Side-chain swaps in a nanobody against a SWIM-type domain-containing protein

The surface this nanobody covers is mostly helical, with hydrophobic side chains set among charged ones and with strand and loop residues nearby. It belongs to the target, a SWIM-type domain-containing protein from Lampyrinae. All structures and outcomes here come from computer prediction, not from measurement.

Target sequence: MALVRELSFALLNDAEESYKQNGKFLEEVLQSLHDVFGEVFVKSADFLETGEVVRYETPNAIRAVLKVGNKKEVYTLFDDINFCHCGTFARVLSGEGLLTCEHVLAARLARISGRMKVNRLTDLQYVEFVSDLVDYIKE

Starting nanobody: QVQLQESGGGLVQAGGSLRLSCAASGSTFNSHVMGWYRQAPGKQREFVAISSSEFVILAGSVKGRFTISRDNAKNTVYLQMNSLEPEDTAVYYCNVLQNGQRYWGQGTQVTVSA

Backbone model:
Amino acid sequence: MALVRELSFALLNDAEESYKQNGKFLEEVLQSLHDVFGEVFVKSADFLETGEVVRYETPNAIRAVLKVGNKKEVYTLFDDINFCHCGTFARVLSGEGLLTCEHVLAARLARISGRMKVNRLTDLQYVEFVSDLVDYIKE
Amino acid sequence: QVQLQESGGGLVQAGGSLRLSCAASGSTFNSHVMGWYRQAPGKQREFVAISSSEFVILAGSVKGRFTISRDNAKNTVYLQMNSLEPEDTAVYYCNVLQNGQRYWGQGTQVTVSA
């Protein structure tokens, strides 16, 4: 599982480089993503069409969180961290053979393709924005 | 709620062609992921093709023979199947994925005789 996960992220890095060179997802790249991620890739494509990936960052961009959501649900992610609070990711953690969830994958694809919206916050706004997570942990 | 209406299946000789259609209706006049899966007797349902507003993916076994397209104004997806082989015999299901919810059609039988 760990080796397959590392190879899967290498595929995403290759997809990013290909996108930089070509300005679009090439058919070969899309096929590889579907071969590796399967139905999670199909769900991520739906998410890209019907939802939003928004990066909220401090003025120096050193700290950021991502909100990945649609009208049904919204999740908080951290950039470059393979983790989500969704039910699909619980199956990843239980060892059911999934590599990631549609939210993590959609966020990465949005970054690769320039579909990520960026909201710059003041440092105070950023602290308030993430305060629910901090308050949850303190309890 | 999405409702799917499939058409275009039938019997065809090997080497022939068919065009399947699937119209989505209800609250789905916006862009969404549409596609085709198929299930042969005694086998699991398998991916054939999907189309989104951004891209198209076809299964390797049908690439070069099948083409997927869509008419967003009619909220309809098409599967053009050329150079059909007996191994393509299956029930073909239209599929729509919208806001994380998957909708299936009733299926249309495609039979390819030798």

Numbering runs sequentially along each chain, without an antibody scheme. Every swap is in the binder, and each variant is built on and compared with the working design, the best so far.

What does I57L do in CDR2, where isoleucine rests against target L30, H34 and F41?

Result: Predicted binding is improved, and the swap is kept. Leucine holds target L30 and H34 and trades F41 for Q31. Branching farther from the backbone may suit this helical surface.

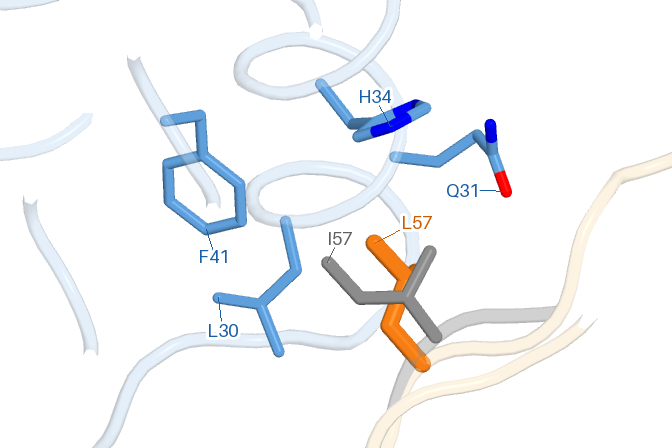
I57L with target L30, Q31, H34 and F41; in the close-ups, the old side chain is gray, the new one orange and target residues blue. The close-ups each come from a single predicted structure, whose polar contacts are dashed; the text counts only contacts that most of the models share.

How does G100S fare in CDR3, where glycine makes a backbone hydrogen bond to target D46?

Result: The calculation favors it, so serine stays. The backbone bond remains, serine adds hydrogen bonds to target N70 and E73, and binder N99 now reaches target N70 and K71. A small hydroxyl group seems well matched to this polar spot.

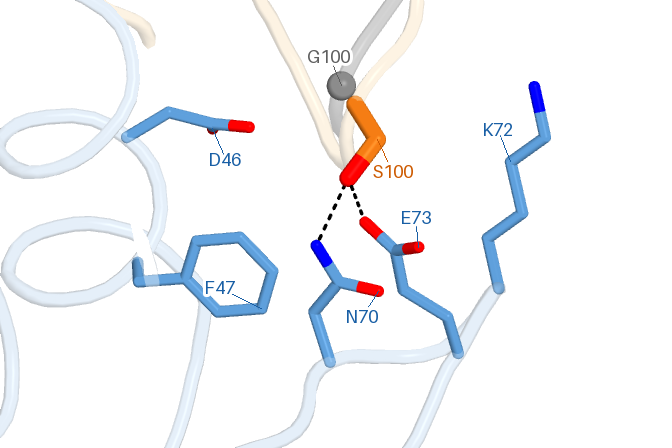
G100S with target D46, N70 and E73.

What follows from Q98F, at a CDR3 glutamine that only grazes target D46 and T50?

Result: The modelled interaction gets much weaker. Phenylalanine finds no stable partner, and binder N99 loses its backbone bond to target D46, although new contacts appear in CDR1 and CDR2. The ring may disturb the loop.

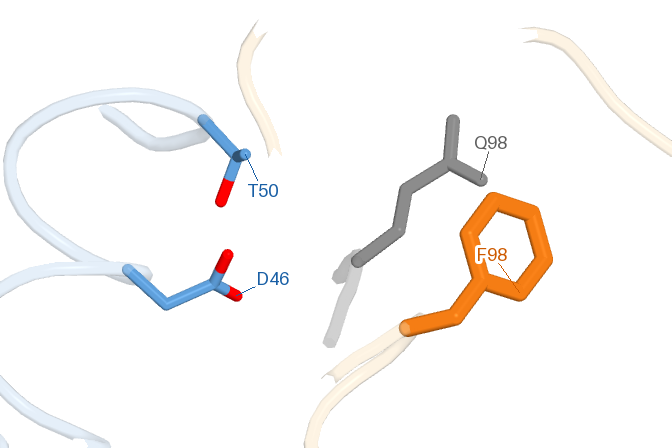
Q98F with target D46 and T50.

What about S100D, replacing the serine that hydrogen-bonds to target D46, N70 and E73?

Result: Predicted binding is sharply reduced. Aspartate keeps the backbone bond and forms a salt bridge with target K43, but loses N70 and E73 and sits near target E102. Repulsion and the lost bonds probably outweigh the bridge.

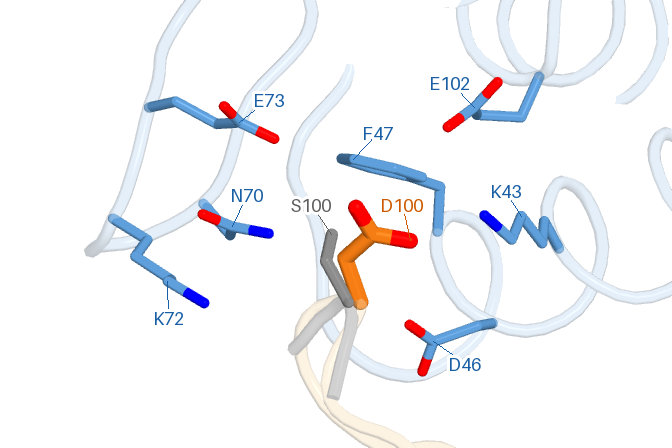
S100D with target K43, D46, N70, E73 and E102.

How does CDR1 respond to H32I/V33W, given that histidine brushes target E49 and valine lies against A45 and D46?

Result: The pair is strongly disfavored by the calculation. No reliable bound arrangement emerges, leaving no contacts to interpret. Tryptophan may be too bulky here, but neither swap is tested alone.

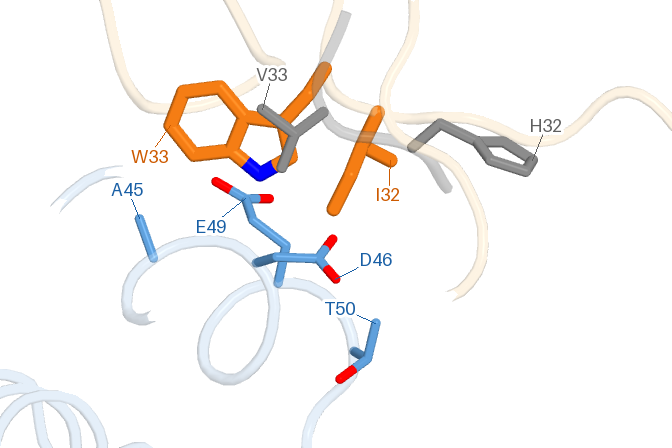
H32I/V33W with target A45, D46, E49 and T50.

What does S53L/L58E do in CDR2, where serine hydrogen-bonds to target E49 through backbone and side chain, and leucine just reaches Q31?

Result: The modelled interaction gets stronger, and both swaps join the working design. L53 keeps the backbone bond and lies against target E49, while binder S52 and E54 gain hydrogen bonds to that residue. This may offset placing E58 near the like-charged target E27, though the credit cannot be divided between the swaps.

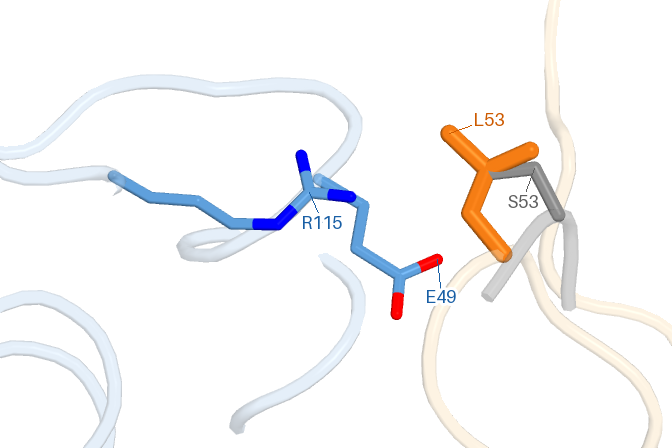
S53L with target E49 and R115.

What happens with S31N/E54L? The CDR1 serine skims target T50, while the CDR2 glutamate touches F25 and L48, bonds to E49 through the backbone and forms a salt bridge with R115.

Result: Predicted binding is reduced. N31 remains peripheral, and L54 keeps most contacts but loses target F25 and the salt bridge. The missing charge is a plausible cause, although two residues change together.

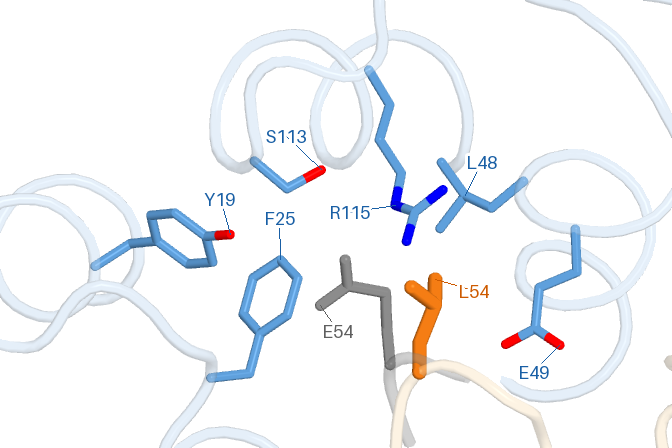
E54L with target F25, L48, E49 and R115.

How does I50V fare, shortening the CDR2 side chain that meets target V42?

Result: The calculation disfavors it. Valine hardly reaches target V42, and binder E54 and F55 lose some hydrophobic contacts. Isoleucine's extra carbon probably helps fill the gap between the proteins.

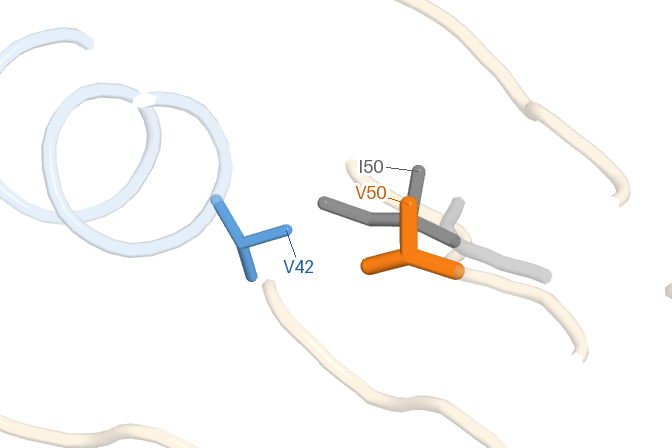
I50V with target V42.

What does S100W do in place of the serine bonded to target D46, N70 and E73?

Result: Predicted binding falls steeply, and the model cannot place the binder with confidence. Contacts offer no explanation, but a large ring plausibly crowds a site that accommodates serine.

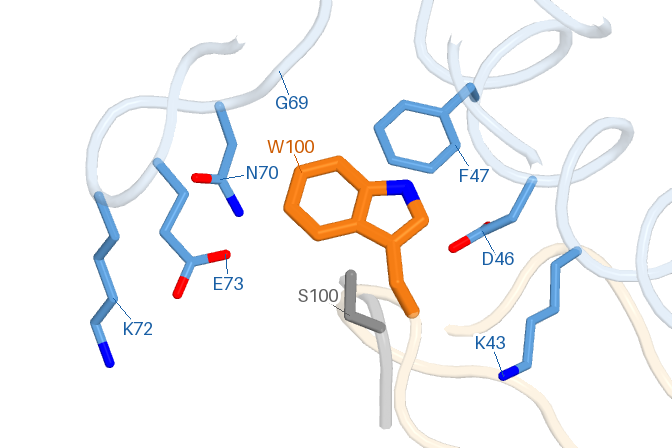
S100W with target D46, N70 and E73.

What comes of Q98Y, at the glutamine now in faint contact with target D46?

Result: The modelled interaction gets weaker. Like phenylalanine, tyrosine has no lasting target contact, and CDR1 gains contacts while others are lost. Both rings may act indirectly by shifting the loops; the contacts do not settle why.

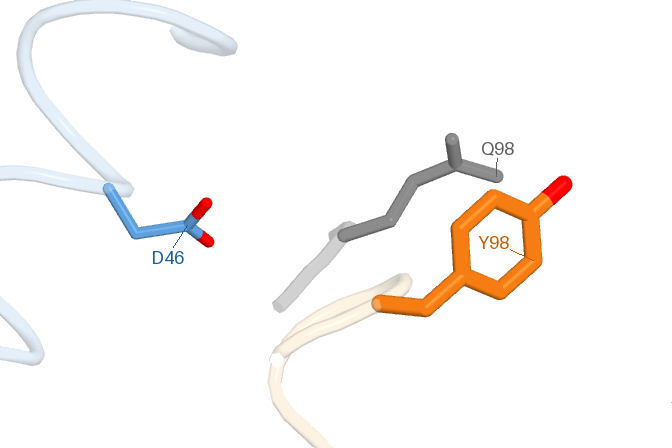
Q98Y with target D46.

How does E54W fare, replacing the glutamate that touches target F25, L48 and E49 and pairs with R115?

Result: It is disfavored by the calculation. Tryptophan touches target F25, L48 and R115 but loses the salt bridge and the backbone bond to E49, and binder F55 loses target F25 and L48. Both replacements tried here lack the bridge, which suggests that the charge matters.

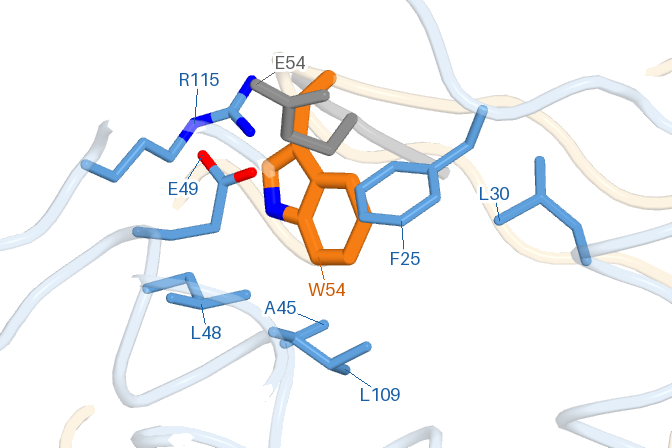
E54W with target F25, L48, E49 and R115.

What does L97N do in CDR3, where leucine leans on target K43 and D46?

Result: Predicted binding is reduced. Asparagine retains only target D46, and some CDR2 contacts fade. Leucine may fit better because even charged side chains such as lysine have nonpolar stems to rest against.

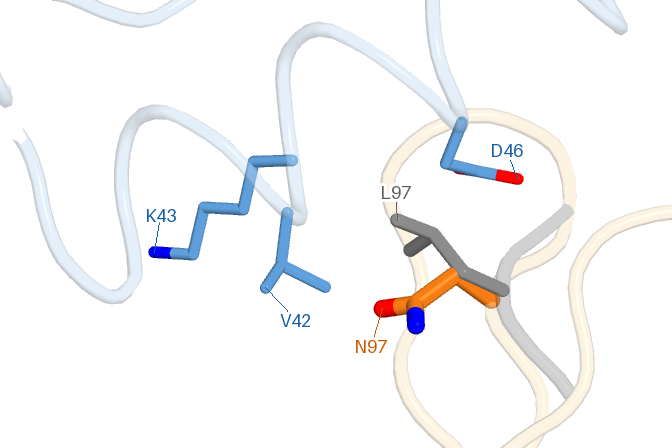
L97N with target V42, K43 and D46.

What about L97R/N99Y? Leucine touches target K43 and D46, while its CDR3 neighbor asparagine contacts N70, bonds to D46 through its own backbone and hydrogen-bonds to the backbone of K71.

Result: The modelled interaction gets far weaker. R97 gains a salt bridge with target E39 and touches V42 but leaves K43. Y99 reaches target T50 but loses the hydrogen bond to K71. These losses may outweigh the gains, but neither swap can be singled out.

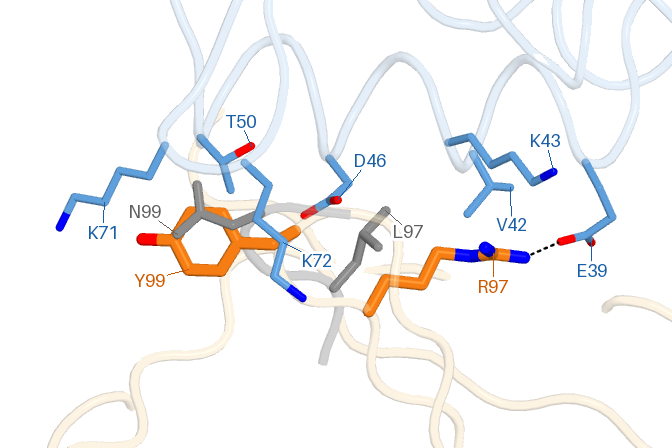
L97R/N99Y with target E39, K43, D46, T50 and K71.

How does L53V compare, at the leucine that lies against target E49 and bonds to it through the backbone?

Result: Predicted binding is essentially unchanged, so leucine stays. Valine gives up the side-chain contact but keeps the backbone bond, which serine also made. Leucine's own contact therefore seems to add little.

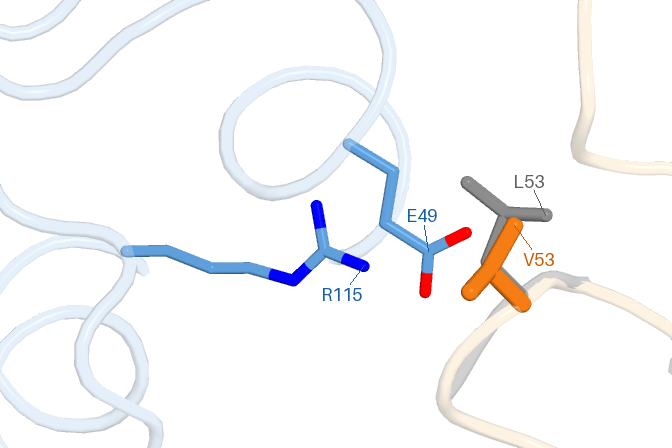
L53V with target E49 and R115.

What happens with S100G, returning to glycine from the serine bonded to target D46, N70 and E73?

Result: The calculation disfavors the reversal. Only the backbone bond to target D46 survives at this position, and binder N99 loses its hydrogen bond to target K71. This supports the idea that serine's hydroxyl helps anchor the loop.

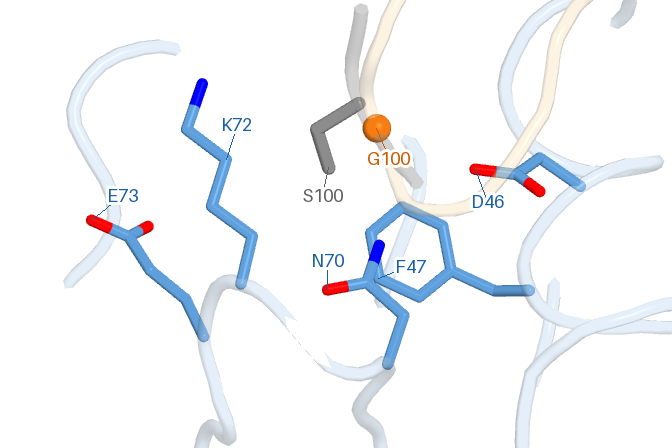
S100G with target D46, N70 and E73.

The best design overall is S53L/I57L/L58E/G100S. Its modelled interface is confident, and its predicted binding is greatly improved over the start.

Final nanobody: QVQLQESGGGLVQAGGSLRLSCAASGSTFNSHVMGWYRQAPGKQREFVAISSLEFVLEAGSVKGRFTISRDNAKNTVYLQMNSLEPEDTAVYYCNVLQNSQRYWGQGTQVTVSA

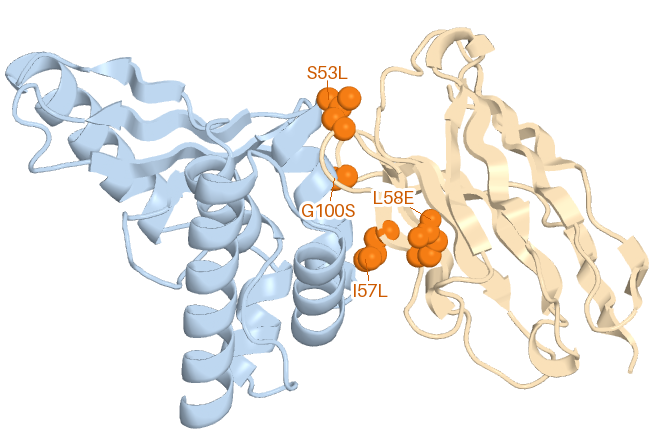
The final complex, with the target pale blue, the binder pale orange and side chains that differ from the start as orange spheres.

What does this target want from a binder? On the helical surface, the predictions favor hydrophobic side chains with enough reach: binder I50 against target V42, L57 against target L30, Q31 and H34, and L97 against target K43 and D46. Binder F55 covers target F25, L30, F41, A45 and L48, binder F47 meets target H34 and V42, and binder Y37 and R102 engage target E39, although these positions are never varied.

At the polar sites, the predictions favor a glutamate at binder position 54, facing target R115, and a small, neutral serine at 100, facing target N70 and E73. Binder residues 53 and 54 make backbone bonds to target E49, as 99 and 100 do to target D46. Position 53 accepts leucine or valine.

The predictions argue against aromatic rings at binder position 98, aspartate or tryptophan at 100, tryptophan at 54, valine at 50 and asparagine at 97, as well as the pairs H32I/V33W, S31N/E54L and L97R/N99Y. Both variants that add a salt bridge while giving up hydrogen bonds lose predicted binding, so weigh each new contact against what it displaces.